# Mutating a nanobody against a Weissella PemK/MazF toxin

Our target is a PemK/MazF family toxin from a type II toxin-antitoxin system of Weissella.

Target sequence: MNSDYVPEKGDIVLVDFSPSRGEEIAKRRPAVVLSTPGYYLTSGLVIVVPITHATNNRLRDTFIPFETDADVDGLINPFQVRSMSVKGRHIAYAGGQVDENTLNQVFQFLDFALDR

Starting nanobody, numbered sequentially along the chain: QVQLQESGGGLVMTGGSLRLSCAVSGRGFSDYDFAWFRQAPGKEREFVSGMDADEWETYSADSVKDRFTISRDKTKNTVYLQMNSLKPEDTAVYYCAAVLDNPDVPIDDIGEYDYWGQGTQVTVSS

Predicted structure:
């Protein structure tokens, strides 16, 4: 079942963010997929931005609000973009996507950060 | 900076229930991961249950899974541990612990917790 999932742009996924060392318990949180199916099929990796409820982060005014059918709320933190192993981080589809406008806002933030 | 004070420990019969409370004073309650650890006589302190600052998930050691539930009340700045179906092997001093959230740190990494209460004794008699 999980081996059949191919992440697509806009998908909301659950991700084990902490590195595992034996019996340690990783923190598991939602994130938005930015990368294509082809990126995953080639590399086993996915590029994501985390979703957070953090209210005291000094950068929170720059975080991106979103709407989704998934049972997930919060703000997208585009400063924390990451490339992660789908298998190694036990990445699973969370049942919804962000809309195109939200996804475009994340890409615009990254364009700005990379001077593009 | 936070300060933690546990309460609610005591003597309980096998099969009984207790709810531990951890009163949190100081700033930034919502920014902390919280966890309960316990230490039985002659044993190392071990992870019991934890909740990250974003509250996406709760986490429990296998030995207490389905019996113990961690929660928090942001209006009272209090963390709880509901303990059901208690067994004699649950006898221990229970400690509340806190650390500023870092998603890259496992919830059960005892060495990462900066703030600790003084503990509350739970004794489960047969």
């Amino acid at each position: 079942m999980n081996s059949d999932y191919v992440p697509e742009k806009g998908d909301i996924v659950l991700v084990d963010f902490s590195p595992s060392r034996g019996e340690e318990i990783a923190k598991r949180r939602p994130a938005v997929v930015l990368s294509t199916p082809g990126y995953y099929l080639t590399s086993g990796l996915v590029i994501v931005v985390p979703i957070t409820h953090a209210t005291n982060n000094r950068l929170r005014d720059t975080f991106i609000p979103f709407e989704t059918d998934a049972d997930v709320d919060g703000l997208i933190n585009p400063f924390q973009v990451r490339s992660m192993s789908v298998k190694g981080r036990h990445i699973a589809y969370a049942g919804g996507q962000v809309d195109e406008n939200t996804l475009n806002q994340v890409f615009q933030f990254l364009d700005f950060a990379l001077d593009r | 900076q936070v300060q933690l004070q546990e309460s609610g420990g005591g003597l309980v019969m096998t099969g009984g229930s207790l709810r531990l409370s951890c009163a949190v004073s100081g700033r930034g309650f919502s920014d902390y991961d919280f966890a309960w650890f316990r230490q039985a006589p002659g044993k190392e302190r071990e992870f019991v249950s934890g909740m990250d600052a974003d509250e996406w998930e709760t986490y429990s050691a296998d030995s207490v899974k389905d019996r113990f539930t961690i929660s928090r009340d942001k209006t009272k700045n209090t963390v709880y541990l509901q303990m059901n179906s208690l067994k004699p092997e649950d006898t221990a001093v229970y400690y509340c612990a806190a650390v500023l959230d870092n998603p890259d740190v496992p919830i059960d990494d005892i060495g990462e917790y900066d703030y600790w209460g003084q503990g509350t004794q739970v004794t489960v008699s047969s």

All structures here are computer models, and every effect on binding is predicted from them rather than measured.

Round 1. Relative to the starting design, our first template, E57R with P103E seems to strongly disfavor complex formation in the model. In the template, binder P103 rests against target F17 and hydrogen-bonds through its backbone to S18, while binder E57 only grazes target R28. The variant cannot be placed reliably. A charge may be unwelcome beside the target's nonpolar F17, but we cannot separate the two mutations.

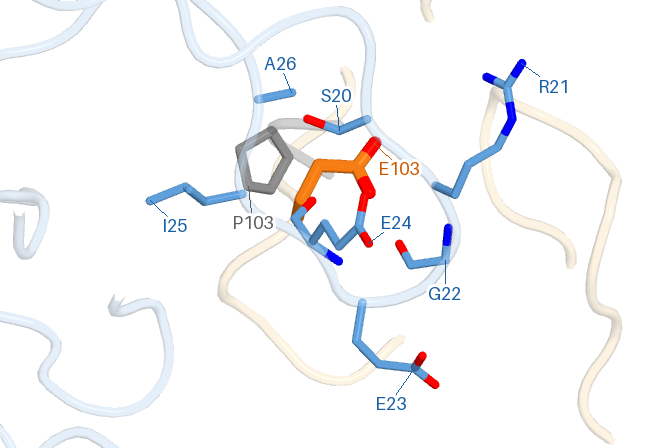
P103E near target residues S20 to A26, with the old side chain gray, the new one orange and the target blue. Each close-up shows one of several predicted models, with close polar atoms joined by dashes; the description keeps to bonds found in a majority of the models.

Round 2. The G28E, D31Y and I107S variant's predicted affinity decreases sharply. We have no trustworthy pose, so consider what is being replaced. Binder D31 hydrogen-bonds to target N56, which binder G28 just brushes, and binder I107 lies against target I25 and K27. A small, polar serine probably covers that surface poorly, though any of the mutations could be responsible.

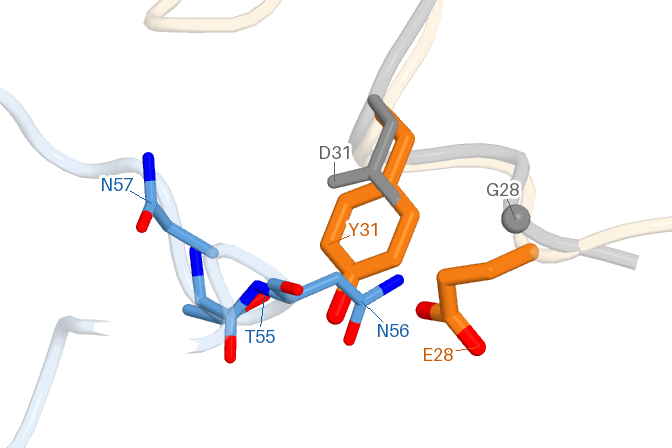
D31Y and G28E, laid onto the template's pose, beside target T55, N56 and N57.

Round 3. The binder with P103I and D109N is expected to bind more avidly than the template. Binder I103 gives up proline's hydrogen bonds to target S18, but keeps F17 and extends to R29 and P50. Binder N109 removes a negative charge near target E24. Fuller nonpolar packing and reduced repulsion are both plausible explanations, and both mutations enter the template.

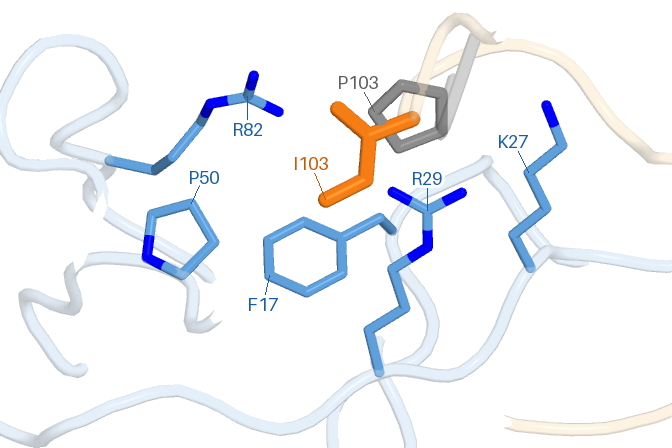
P103I among target F17, K27, R29, P50 and R82.

Round 4. With D52P, D101G and D104E in place, predicted binding falls steeply. Binder position 52 loses its salt bridge to target R29, and position 101 loses its bridges to target K27 and R29. Binder E104 still pairs with target R82. The likeliest cost is the removal of acidic partners from the target's K27 and R29, and we keep the template.

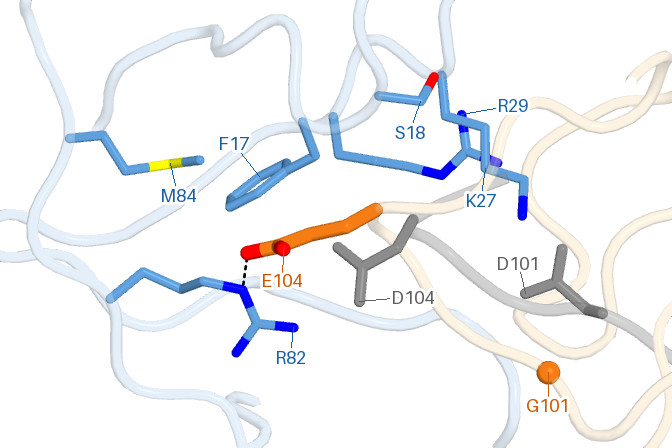
D104E and D101G with target F17, K27, R29 and R82.

Round 5. With A53G, L100V and D108S, this binder is predicted to grip the target far better. Binder positions 53 and 100 make no lasting target contact before or after. Binder S108 preserves the hydrogen bond to the backbone of target I25, without pressing an acid against target E24. That may relieve repulsion, although the other mutations could help by altering loop shape. We carry all three forward.

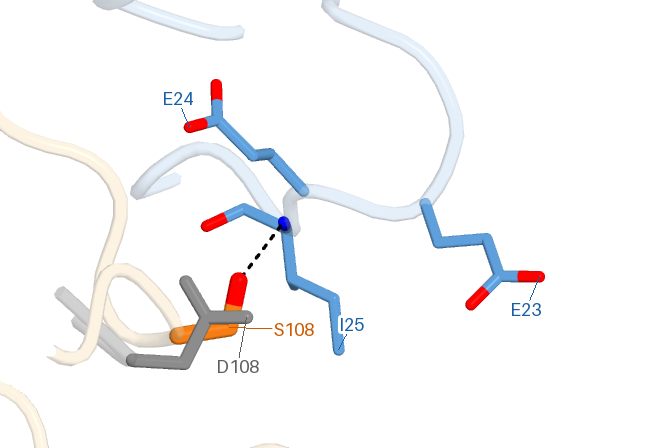
D108S beside target E23, E24 and I25.

Round 6. Our model suggests that D52W, D54E and W56K together severely hinder recognition of the target. In the template, binder D52 and D54 form salt bridges with target R29, and binder W56 spreads over target R29, P30, I51, T52, H53 and V72. No convincing pose emerges for the variant. Removing an acid and introducing lysine near that arginine plausibly spoils both charge pairing and packing.

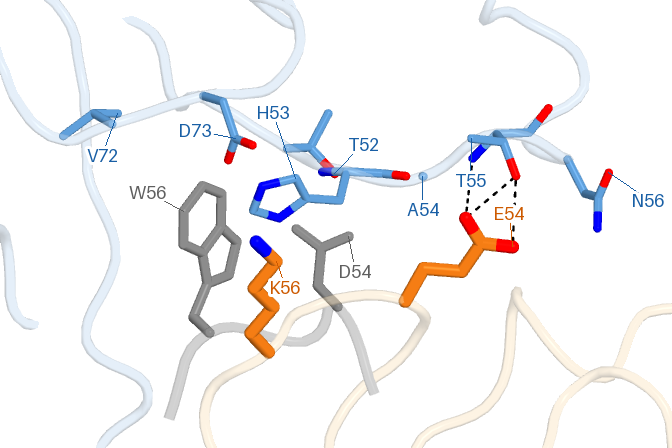
D54E and W56K with target T52 to N56, V72 and D73.

Round 7. Relative to the template, D52E with E57Y is predicted to strongly disfavor complex formation. Binder E52 still pairs with target R29, and binder Y57 gains contact with target R29 and P30. However, binder D54 loses its salt bridge to target R29 and its hydrogen bond to T52, while binder E55 takes over the arginine. The larger side chains may push this loop, CDR2, into a poorer arrangement.

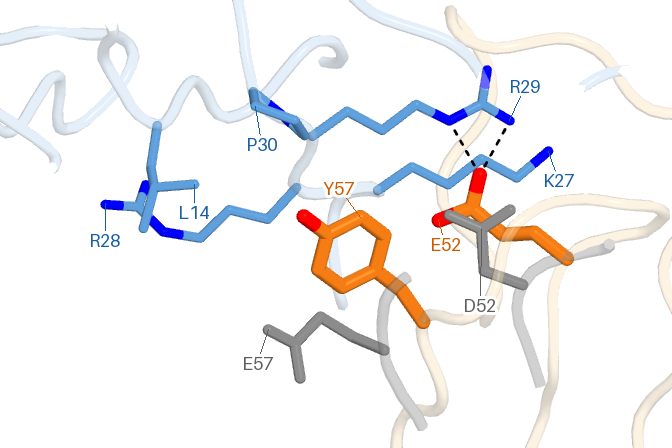
D52E and E57Y near target L14 and K27 to P30.

Round 8. The D54N, W56Y and D101M variant's computed affinity decreases greatly. Binder Y56 retains much of tryptophan's packing and adds hydrogen bonds to target H53 and the D73 backbone. But binder N54 offers target R29 a hydrogen bond in place of a salt bridge, and binder M101 forfeits the bridges to target K27 and R29. This suggests that the charge itself matters here.

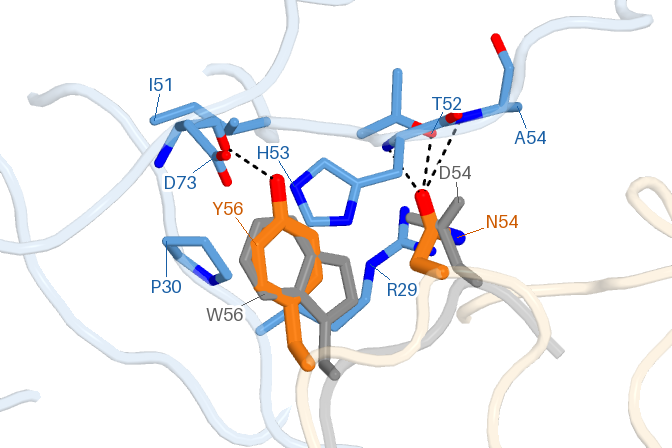
W56Y and D54N with target R29, P30, T52, H53 and D73.

Round 9. The binder with D54T, E55L and N109Q should, by prediction, bind far less avidly than the template. Binder T54 hydrogen-bonds to target R29 but cannot balance its charge. Binder L55 settles onto target R29 and P30, which binder W56 now leaves, and binder Q109 loses asparagine's hydrogen bond to target E24. The new leucine contact seems to come at the expense of established ones.

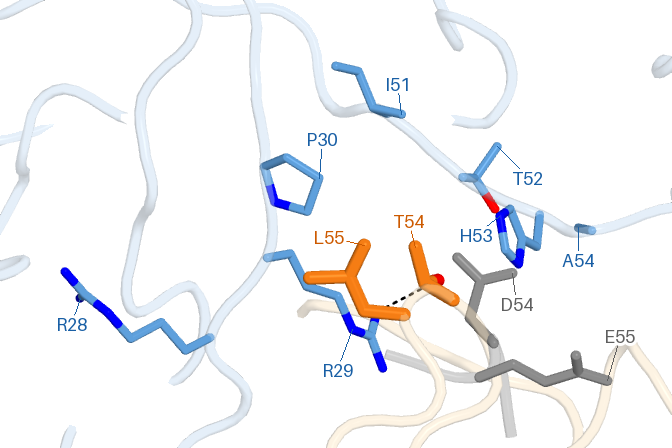
D54T and E55L beside target R28 to P30 and I51 to A54.

Round 10. With E57D, Y59K and D104V in place, modelled binding falls a long way, and the pose is too uncertain to read. In the template, binder E57 hardly reaches the target, binder Y59 meets target I25 and the R28 backbone, and binder D104 pairs with target R82. Valine cannot make that salt bridge, and lysine may be repelled by this basic stretch of the target.

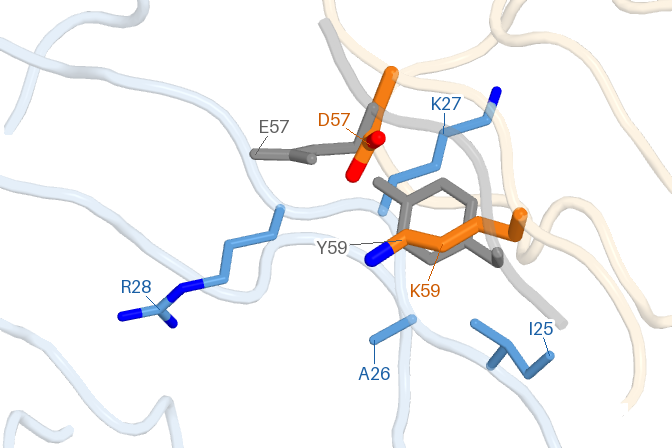
Y59K and E57D near target I25, A26, K27 and R28.

Round 11. With D33Q and N102W, this binder is expected to grip the target much worse. Binder Q33 reduces a salt bridge with target K27 to a hydrogen bond. Binder W102 keeps its backbone bond to that lysine and adds contact with target Q80. Elsewhere, binder D31 gains a salt bridge to target R58, while binder D54 loses hydrogen bonds to target H53. The lost charge or this wider shift could be the cause.

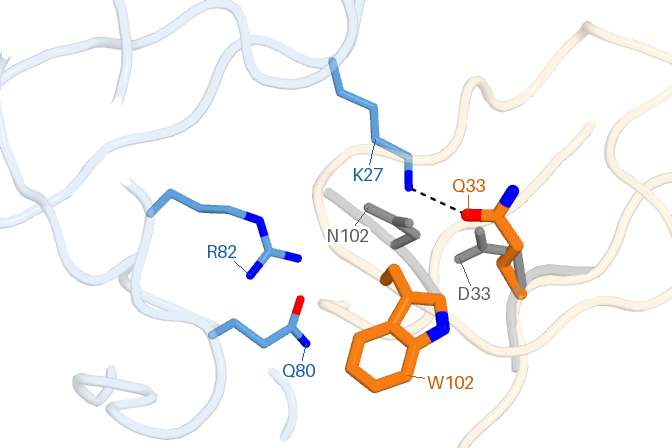
N102W and D33Q with target K27, Q80 and R82, the old binder laid onto the new pose.

Round 12. Our model suggests that Y59H, D101S and D104E greatly hinder recognition. It finds no dependable pose, but serine cannot reproduce binder D101's salt bridges to target K27 and R29. Binder Y59's hydrogen bond to the target's R28 backbone is also at risk, as is the geometry of binder D104's pairing with target R82.

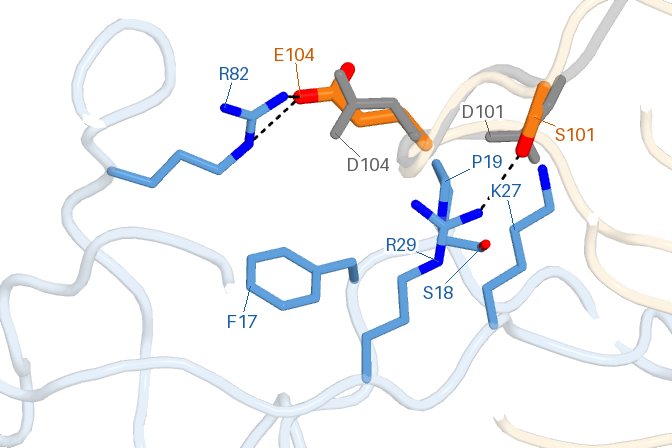
D104E and D101S near target F17, S18, K27, R29 and R82.

Round 13. Relative to the template, D31E with S108T seems to leave predicted complex formation about unchanged. Binder E31 touches target N56 rather than hydrogen-bonding to it. Binder T108 keeps the bond to the target's I25 backbone and leans on E24 without bringing a charge. These conservative mutations appear tolerated together, but we do not carry them forward.

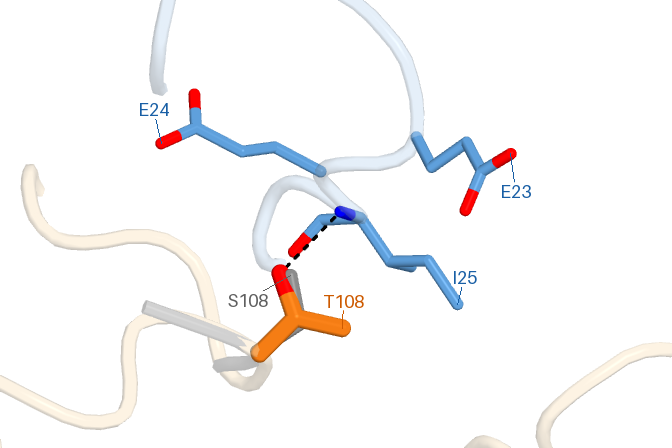
S108T beside target E23, E24 and I25.

Round 14. The G28T and E57R variant's predicted affinity increases, and it becomes the template. Binder R57 lies along target R28 and hydrogen-bonds to its backbone, where glutamate scarcely made contact. Binder T28 only skims target N56, but nearby binder D31 gains hydrogen bonds to the backbone of target T55 and N56. Looking back, P103E becomes the stronger suspect in round 1, although the templates differ.

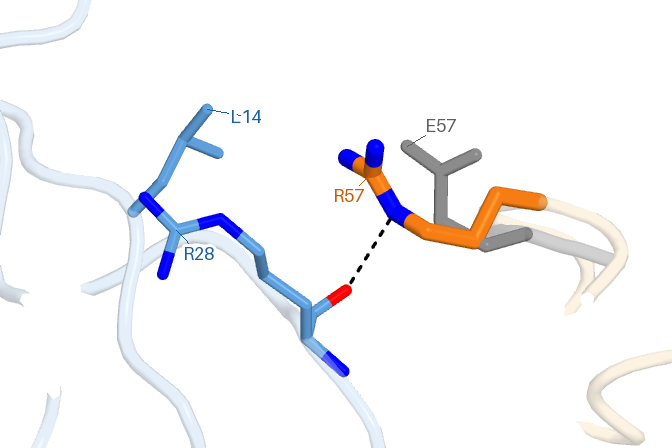
E57R with target L14 and R28.

Round 15. The binder with R57D and P106R is predicted to bind much less avidly than the template. Binder D57 lets go of target R28. Binder R106 exchanges proline's packing against target S18 and E24 for a salt bridge to E24, but also approaches the target's positive R21. That repulsion and the lost contacts may outweigh the new bridge.

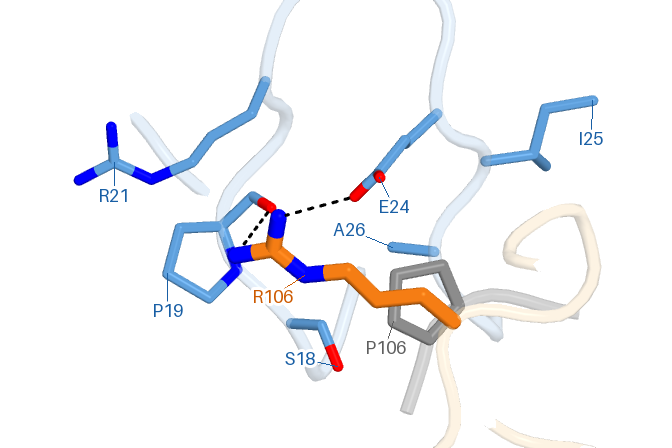
P106R among target S18, P19, R21 and E24.

Round 16. With T28P and I103V in place, computed binding falls sharply. Binder position 28 remains at the fringe of target N56. The shorter binder V103 still meets target F17 and R29 but no longer reaches P50. That is a small contact change for so large a drop, so proline's restriction of the CDR1 backbone may contribute too.

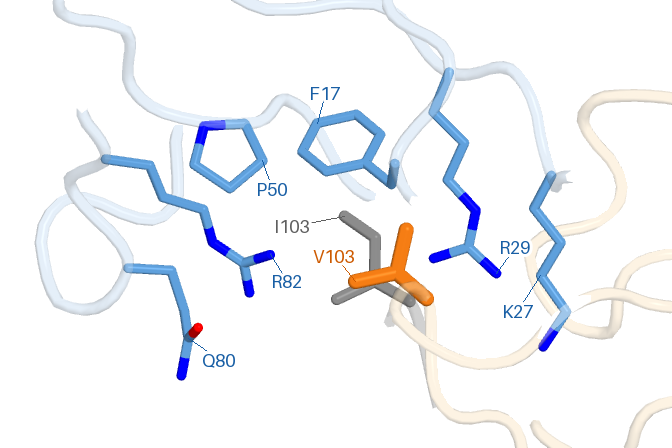
I103V with target F17, R29, P50 and R82.

Round 17. With D31T and I107F, this binder grips the target far worse in the model. Binder T31 loses aspartate's hydrogen bonds to target T55 and N56. Binder F107 holds the backbone bond to target I25 and stays against K27, but loses its packing with I25. Both ends of the interface appear to suffer, and we cannot say which matters more.

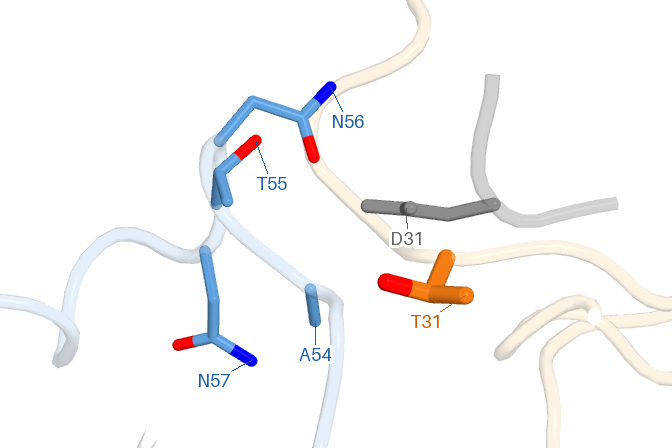
D31T beside target A54, T55, N56 and N57.

Round 18. Our model suggests that D52E with N109Q strongly hinders recognition. Binder position 109 stays marginal to target E24. Binder E52 keeps the salt bridge to target R29 and adds contact with K27, yet binder D54 loses packing against that arginine, and binder D31 loses its bonds to the target backbone. As in round 7, the longer acid may displace its neighbors.

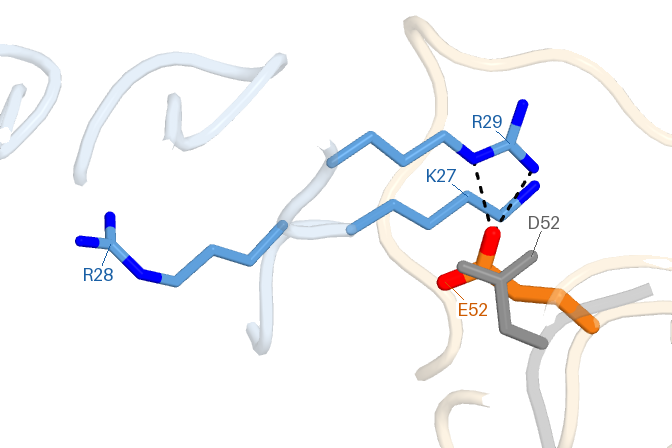
D52E near target K27, R28 and R29.

The best design overall is the round 14 template, which carries G28T, A53G, E57R, L100V, P103I, D108S and D109N. Its interface is modelled with confidence, and it is predicted to bind far better than the starting nanobody.

Final sequence: QVQLQESGGGLVMTGGSLRLSCAVSGRTFSDYDFAWFRQAPGKEREFVSGMDGDEWRTYSADSVKDRFTISRDKTKNTVYLQMNSLKPEDTAVYYCAAVVDNIDVPISNIGEYDYWGQGTQVTVSS

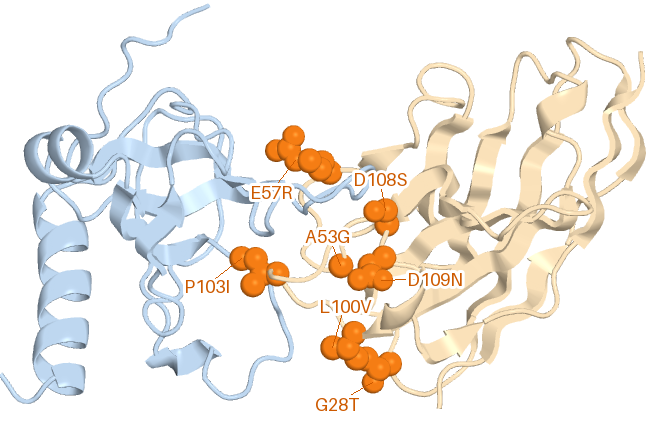
The whole final complex, with the target pale blue, the binder pale orange and the side chains that differ from the start as orange spheres.

So what does this target want? Because the mutations come in groups, preferences at single positions are inferences. Above all, the predictions favor acids facing the target's basic residues: binder D33 and D101 at target K27, binder D52, D54 and D101 at target R29, and binder D104 at target R82.

Around those charges, they favor close packing. That means a broad aromatic, W56, over target P30 and its surroundings, Y59 and I107 against target I25 and K27, and an isoleucine at binder position 103 that spans target F17 and P50. Hydrogen bonds complete the edges, from binder D31 to target T55 and N56, and from binder R57 to the target's R28 backbone. Near target E24, the preference is for neutral polar side chains, with serine or threonine at binder position 108 and asparagine at 109.

The predictions argue against neutralizing the central acids, lengthening binder D52, shortening binder I103 or placing acids beside target E24. They also warn against gaining a new contact at the cost of those that CDR2 already makes.